# Reading a nanobody interface, mutation by mutation

The surface this nanobody covers is made mostly of two strands and their neighbouring loops, where hydrophobic side chains lie among charged and polar ones. It belongs to a gamma-butyrobetaine hydroxylase-like N-terminal domain-containing protein from Bradymonadales. Every structure here is computed, and every statement about binding comes from a predicted assessment of the interface, not from measurement.

The target: MGYVPHPTEIEYKSAQRALRMSFSDDHESVYPTRYLRGFCPCARCQGHTSGPHRFIEHEPAQAEVVDVRQVGNYAINIVFADGHDTGIYSFQRLRELCPCPRCMPTGLKDEYR

The starting nanobody: QVQLQESGGGLEQAGDSLRLSCAASGLTSSNYGMGWFRQAPGKEREFVAYINWSGDLRYYTNSVKGRFTISRDNAKNTVYLQMNSLKPEDTAVYYCARIENGRLIFSAKSYDYWGQGTQVTVSS

Computed backbone of the complex, before any changes:
């Protein structure tokens, strides 16, 4: 019987400006930090609509990860170098955002990198 | 009162392995994470690894990923750091520390209880 995948390991790759995550189903995800920052889910970034989130461009240095908090057993909060820390990234949402070839066959747009 | 005691440090050669243990006592029942930090002579204490209460979420600093593994045994109130492929750059005093859920994980200031430290020395 399958189970809902949860993260088993998280690493911030500062030189590559990427957050790497491993999940319980052996899936690996690598998120450019500009991609995570640009799709920050908080109301300040996305507004109060229920529609698809929009990418908001940031400079690479603004989107570097400074720290992380665990939120309950379901999410992380990411603190970015520009001081932005209001986004809560659920593990489900992070899995939906995975840019690997299996999850995103069209590939991640260059502007999100 | 919460007390943490590290053990398992020692003198090793590059390429060797070492396992550190951190035994906790005096804990009240609450979900908490545990971290390992290290401090080399003349340097600031730096984050090495973190594990949450259930053990299903772990973080590592970039320089140890793939070589070190954090784990915990809640029945024994003990956290481990398995250190493989040791390098001279790993030479430091290693500290374990406790963190409440919801605090900033990479920041030493977020950790409310600390062990006394155990020395790891790696010669080339």
């Amino acid at each position: 019987m399958g189970y809902v995948p949860h993260p088993t390991e998280i690493e911030y790759k500062s030189a590559q400006r990427a957050l790497r995550m491993s999940f319980s189903d052996d899936h690996e995800s690598v998120y450019p930090t500009r991609y995570l920052r640009g799709f920050c889910p908080c109301a300040r970034c996305q507004g109060h609509t229920s529609g698809p989130h929009r990418f908001i461009e940031h400079e690479p240095a603004q989107a570097e990860v400074v720290d992380v908090r665990q939120v309950g057993n379901y999410a992380i909060n990411i603190v970015f170098a520009d001081g932005h820390d209001t986004g809560i990234y659920s593990f489900q949402r992070l899995r939906e955002l995975c840019p690997c070839p299996r999850c995103m066959p069209t590939g991640l747009k260059d502007e999100y990198r | 009162q919460v007390q943490l005691q590290e053990s398992g440090g020692g003198l090793e050669q590059a390429g060797d392995s070492l396992r550190l243990s951190c035994a906790a006592s005096g804990l009240t029942s609450s979900n908490y994470g545990m971290g390992w930090f290290r401090q080399a002579p003349g340097k600031e204490r730096e984050f090495v690894a973190y594990i949450n209460w259930s053990g299903d979420l772990r973080y590592y600093t970039n320089s140890v990923k793939g070589r070190f593994t954090i784990s915990r045994d809640n029945a024994k109130n003990t956290v481990y750091l398995q250190m493989n492929s040791l390098k001279p750059e790993d030479t430091a005093v290693y500290y374990c520390a406790r963190i409440e859920n919801g605090r900033l994980i990479f920041s030493a200031k977020s950790y409310d209880y600390w062990g006394q430290g155990t020395q790891v020395t790696v010669s080339s």

Numbering runs sequentially along each chain, without an antibody scheme. The binder's CDR2 and adjoining framework lie along target H6 to K13 and reach across to Q70, while CDR3 meets target D67 to R69. Each candidate is built from the best design so far, the incumbent, and compared with it.

## 1. Y59R/N101G/L104F

In CDR2, binder Y59 packs on target I10 and V68. In CDR3, N101 grazes target Q70 and G72, and L104 rests on D67 and R69. Does Y59R/N101G/L104F enhance binding?

Prediction: No, binding is greatly diminished.

The model cannot place this candidate with confidence. Putting arginine against hydrophobic side chains may be costly, but the three mutations cannot be judged separately.

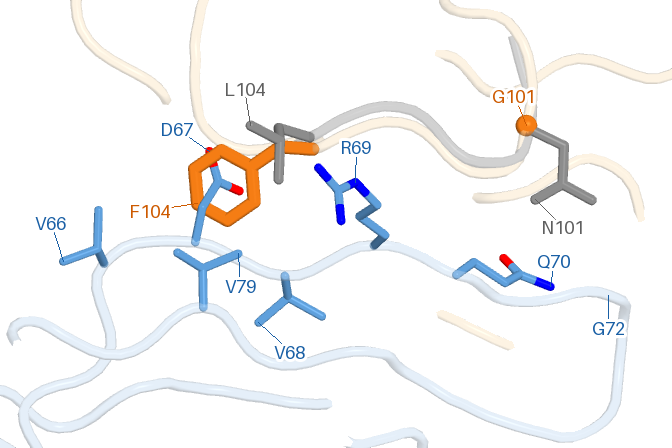
L104F and N101G near target D67 to Q70, with the variant laid onto the earlier pose (old side chains gray, new ones orange, target residues blue). In every panel, a dashed line is a polar contact in that particular model; only those that persist from model to model count as bonds in the text.

## 2. R103W

Binder R103, in CDR3, only brushes target V68 and R69. Can you tell me whether R103W weakens or strengthens the grip?

Prediction: It weakens the grip severely.

No reliable pose emerges. So light a contact does not explain the loss; perhaps the rigid indole disturbs the loop.

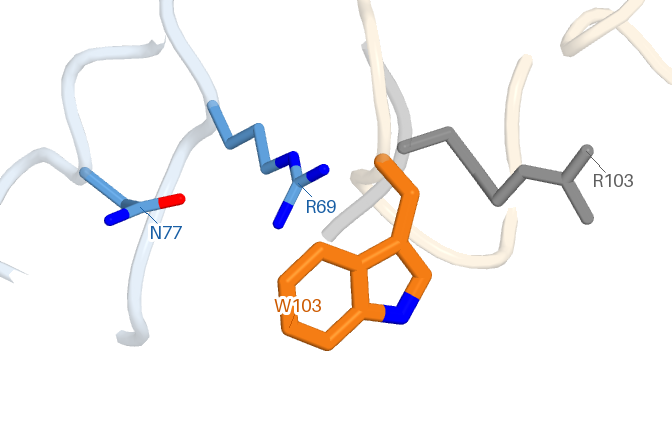
R103W beside target R69 and N77.

## 3. N52S

Binder N52, in CDR2, hydrogen-bonds to target Q70. Hypothetically, would N52S make binding worse or better?

Prediction: Neither, and the incumbent stays.

The shorter serine hardly reaches Q70. Binder Y60 also loses its backbone bond with target I10, but binder N62 gains a hydrogen bond to target S14, G102 pairs with the Q70 backbone, and I105 packs on V68. The gains plausibly offset the losses.

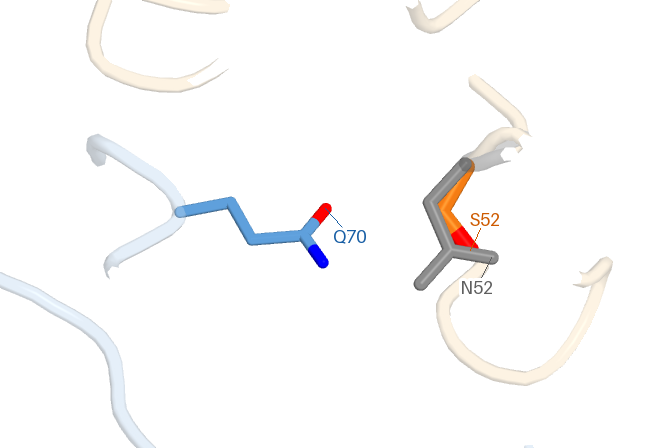
N52S beside target Q70.

## 4. G102Y

Binder G102, in CDR3, skims target R69 and Q70. Were the binder to carry G102Y, how would it fare against the incumbent?

Prediction: Likely far worse.

The model finds no convincing complex. Glycine needs little room and permits unusual backbone angles, and tyrosine may forfeit either advantage.

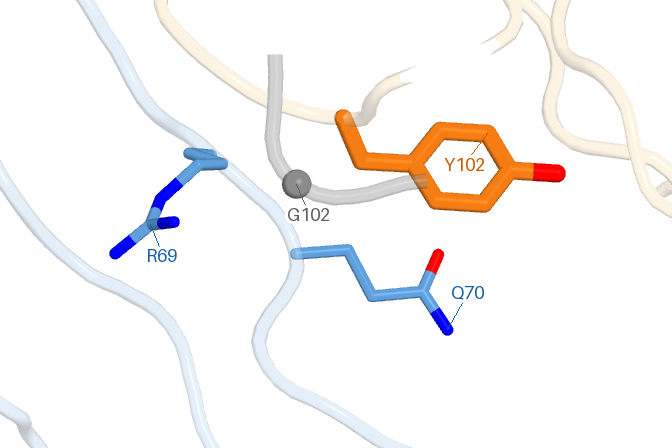
G102Y beside target R69 and Q70.

## 5. N52S/E100D/N101P

Binder N52 bonds to target Q70, while in CDR3, E100 has no lasting target contact and N101 grazes Q70 and G72. How would you characterise the impact of N52S/E100D/N101P on the bound state?

Prediction: The bound state is destabilised.

The pose becomes uncertain. Since N52S alone is about neutral, suspicion falls on the CDR3 mutations, perhaps on proline restricting the loop.

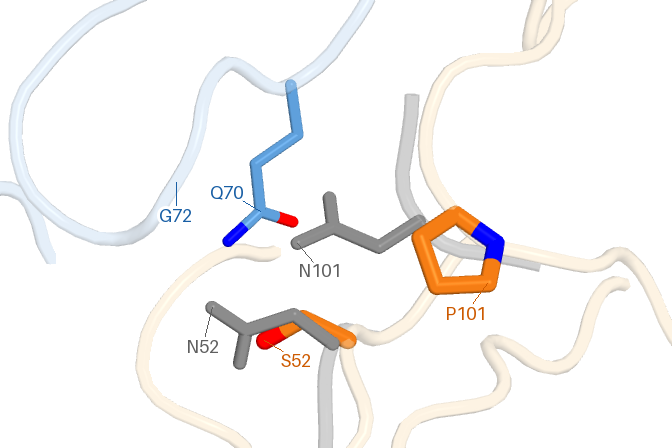
N52S and N101P near target Q70 and G72.

## 6. I105S

Binder I105, in CDR3, hydrogen-bonds through its backbone to target D67 and V68, and packs on R69. What's the verdict on I105S?

Prediction: Unfavourable, with much weaker binding.

No dependable pose remains. Serine could make the same backbone bonds, so isoleucine's side chain probably matters, both for packing and for favouring an extended backbone.

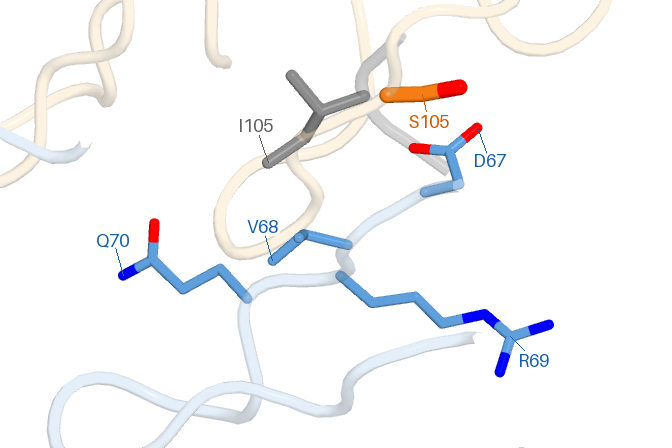
I105S near target D67 to Q70, with the variant laid onto the earlier pose.

## 7. D56N/L104S/I105L

Binder D56, in CDR2, touches target H6. Binder L104 and I105 lie against target D67 to R69. Is binding enhanced by D56N/L104S/I105L?

Prediction: No, it is sharply diminished.

The candidate has no trustworthy placement. Serine removes hydrophobic bulk and leucine moves the side chain's branch point, so CDR3 may fit poorly, though no mutation is isolated.

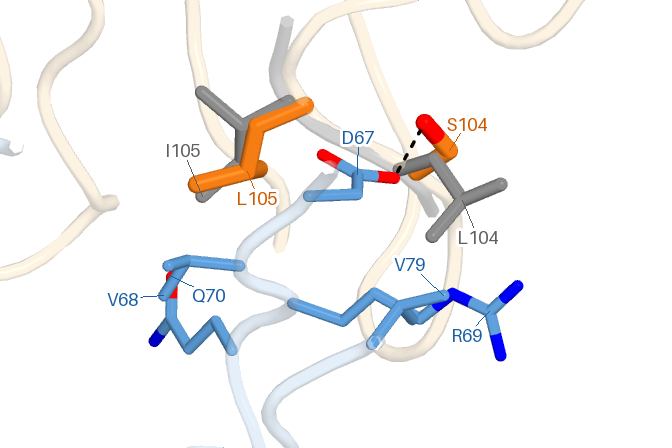
I105L and L104S near target D67 to Q70.

## 8. D56N/R58Y/Y59W

Within CDR2, binder D56 touches target H6, R58 pairs backbones with I10, and Y59 packs on I10 and V68. Would you say D56N/R58Y/Y59W weakens or strengthens the grip?

Prediction: It strengthens the grip, and this candidate becomes the incumbent.

Binder N56 bonds to the backbone of target P7 and packs on T8, Y58 rests on E9, and W59 covers I10 and V68. Binder positions 58 and 60 lose their backbone bonds with target I10, but hydrogen bonds appear from binder N62, N101 and G102 to target S14, G72 and Q70, respectively. The benefit may come from this wider resettling, and no single mutation can take the credit.

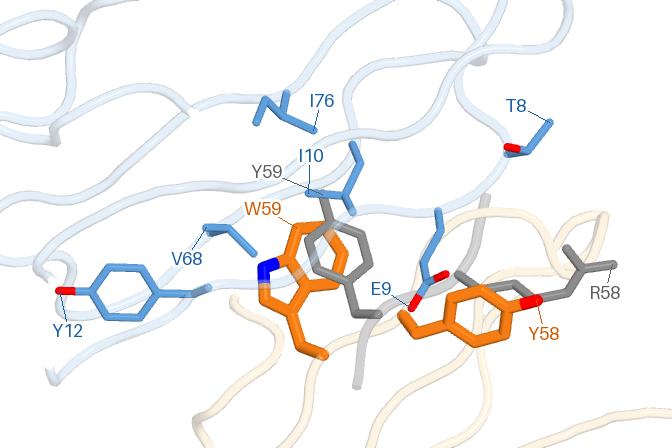
R58Y and Y59W near target T8, E9, I10 and V68.

## 9. Y58G

The newly installed binder Y58 packs on target E9. Would Y58G make the binder worse or better?

Prediction: Better, giving a new incumbent.

Binder G58 pairs its backbone with target T8 and I10. Binder W53 now packs on target Q70 and G72, and L57 trades Q70 for T8, while the bonds from binder N62 and N101 lapse. Removing the ring probably lets CDR2 settle against the target strand.

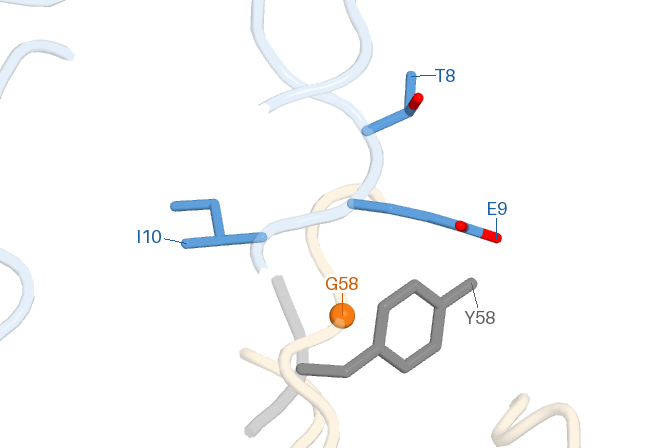
Y58G beside target T8, E9 and I10.

## 10. I105P

Binder I105 keeps its backbone bonds to target D67 and V68, and packs on V68 and R69. With I105P, how would the binder compare with the incumbent?

Prediction: Likely much worse.

The model settles on no pose with confidence. Proline lacks a backbone NH and suits strand pairing poorly. As with serine, isoleucine's packing and extended shape are probably lost.

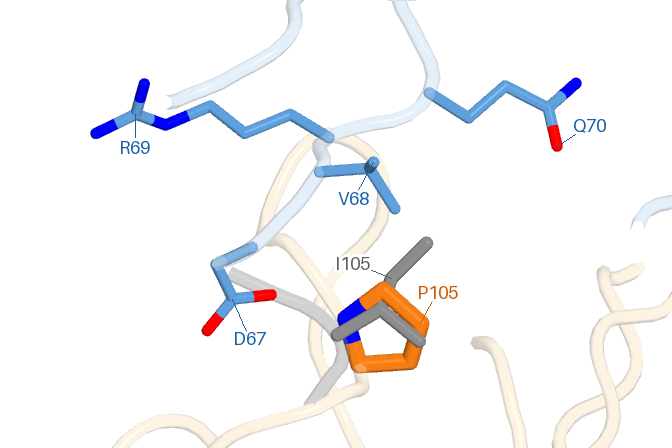
I105P near target D67 to Q70, with the variant laid onto the earlier pose.

## 11. W59Y

Binder W59 packs on target I10, L19 and V68. How does W59Y, which restores the starting residue, affect the bound state?

Prediction: The bound state is stabilised, and this candidate is the new incumbent.

Binder Y59 packs on target I10 and I76 and hydrogen-bonds to Q70. Tyrosine seems to suit a hydrophobic patch with a polar rim. It lacks this bond in the starting design, so the altered CDR2 may position it better.

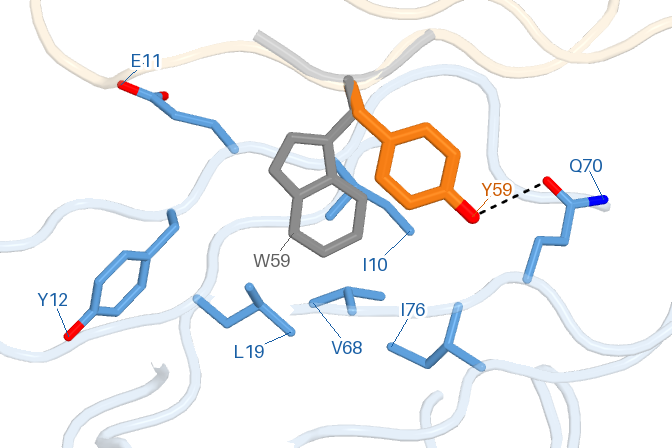
W59Y among target I10, L19, V68, Q70 and I76.

## 12. L57V/Y59F/G102F

Binder L57, in CDR2, packs on target P7 to I10 and F91. Binder Y59 meets target I10, I76 and Q70, and G102 skims R69 and Q70. What's the verdict on L57V/Y59F/G102F?

Prediction: Strongly unfavourable, with far weaker binding.

No credible pose results. Valine shortens the reach at 57 and phenylalanine removes the hydroxyl at 59, but the ring at 102 could suffice, given G102Y.

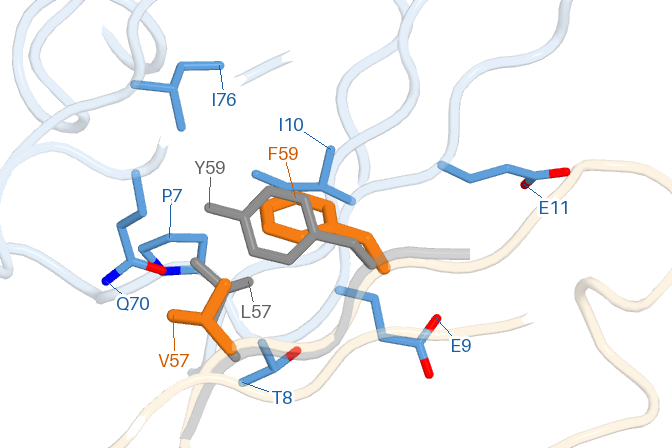
L57V and Y59F near target P7 to I10, Q70 and I76, with the variant laid onto the earlier pose.

## 13. G102L

Binder G102 still makes only glancing contact with target R69 and Q70. Does G102L, with an aliphatic side chain, enhance binding?

Prediction: No, binding is greatly diminished.

Placement is again uncertain, which suggests the difficulty at this position extends beyond aromatic rings.

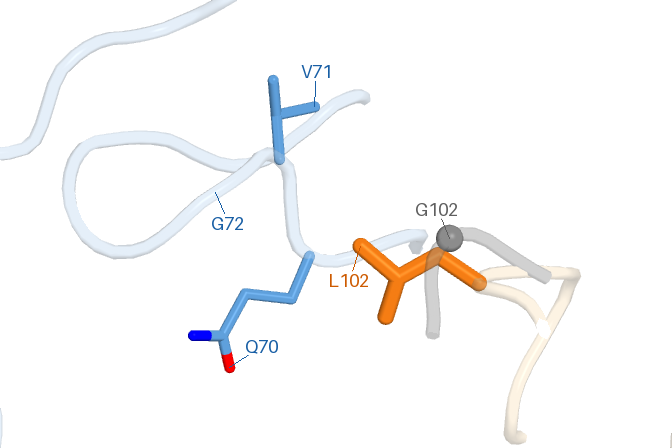
G102L near target Q70, V71 and G72, with the variant laid onto the earlier pose.

## 14. N56G/L57N/L104V

Binder N56 touches target H6, L57 covers P7 to I10 and F91, and L104 rests on D67 and R69. Does N56G/L57N/L104V weaken or strengthen the grip?

Prediction: It weakens the grip.

The binder adopts a different pose. Its G56 and N57 make no steady contact, and V104 lands on target E96, L97, C98 and C103. Losing leucine's packing at 57 may release the original site, although the other mutations could contribute.

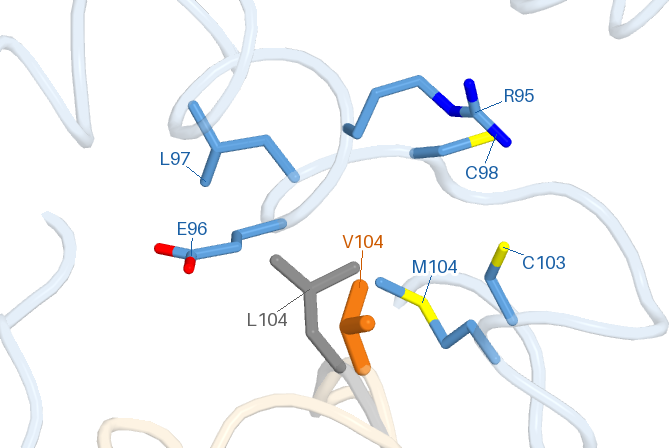
L104V near target E96, L97, C98 and C103, with the old binder laid onto the new pose.

## 15. G102Q

Return to binder G102, at the edge of target R69 and Q70. Would the polar, flexible side chain of G102Q make binding worse or better?

Prediction: Far worse.

The model offers no reliable complex. Aromatic, aliphatic and polar replacements now give the same result, pointing to a need for glycine's small size or backbone freedom.

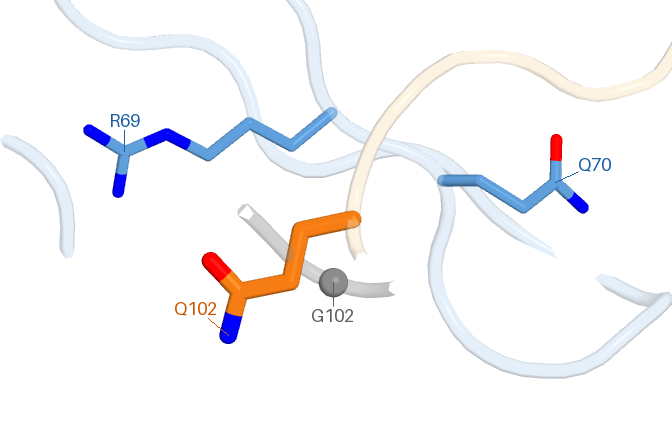
G102Q beside target R69 and Q70.

## 16. F106M

Binder F106, in CDR3, packs on target Y12, D67 and V68, and its backbone bonds to D67. Were the binder to carry F106M, how would it fare?

Prediction: Likely worse than the incumbent.

Binder M106 keeps the D67 contacts but loses target Y12 and V68. Binder Y59 shifts from target Q70 and I76 to V68, and I105 leaves R69. The flat ring apparently bridges the two target strands and steadies its neighbours in a way methionine cannot.

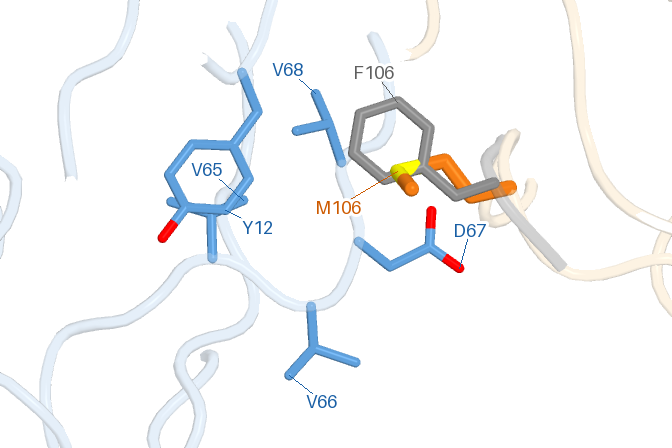
F106M near target Y12, D67 and V68.

## 17. Y59N/G102K/S107G

Binder Y59 packs on target I10 and I76 and bonds to Q70. Binder G102 skims target R69 and Q70, and the backbone of S107 bonds to D67. How would you describe the impact of Y59N/G102K/S107G on the bound state?

Prediction: The bound state is strongly destabilised.

No pose is convincing. Replacing G102 could account for this, and losing the ring at 59 may add to it. The effect of S107G cannot be separated out.

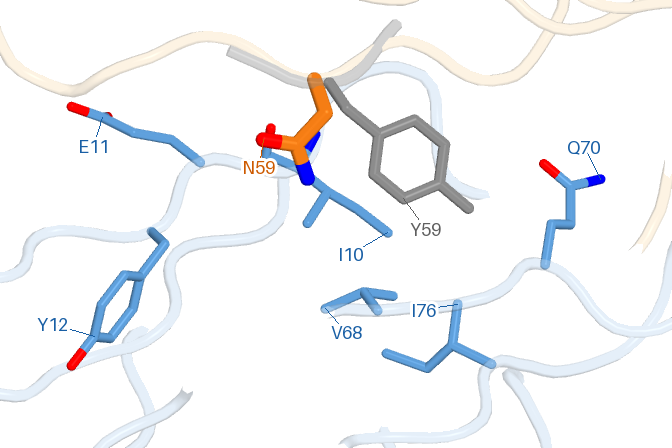
Y59N near target I10, V68, Q70 and I76, with the variant laid onto the earlier pose.

## What this target wants

The best design is candidate 11: QVQLQESGGGLEQAGDSLRLSCAASGLTSSNYGMGWFRQAPGKEREFVAYINWSGNLGYYTNSVKGRFTISRDNAKNTVYLQMNSLKPEDTAVYYCARIENGRLIFSAKSYDYWGQGTQVTVSS

It differs from the start only by D56N/R58G, yet its predicted binding is far better and its modelled interface is confident.

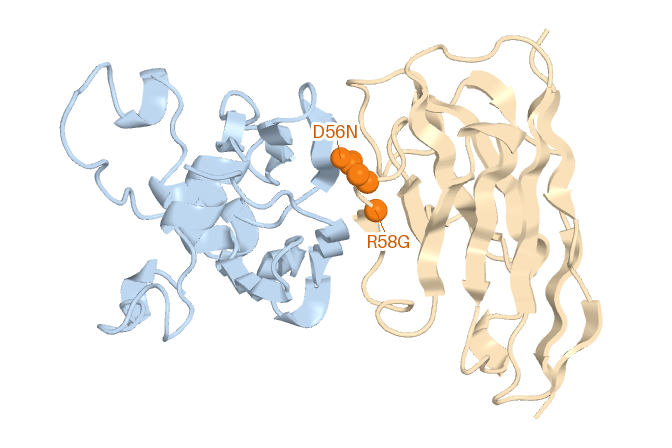
The whole final complex, with the target pale blue, the binder pale orange and the side chains that differ from the start as orange spheres.

The predictions favour backbone pairing along both target strands. On the first, binder G58 pairs with target T8 and I10, and Y60 with I10 and Y12, while framework K65 forms a salt bridge with E9. Glycine outperforms tyrosine at 58. Binder L57 supplies hydrophobic packing, and tyrosine beats tryptophan at 59, apparently by joining packing on target I10 and I76 to a bond with Q70. Asparagine at 56 is retained but never tested alone, and 52 tolerates serine in the starting design.

On the second strand, binder residues 104 to 107 hold target D67 to R69. Here the predictions favour branched isoleucine at 105 and aromatic phenylalanine at 106, and argue against serine or proline at 105 and methionine at 106. Leucine at 104 is the cautious choice, since it is replaced only in combinations. They also favour keeping glycine at 102 and avoiding tryptophan at 103: even residues that scarcely meet the target are no safe place to add bulk.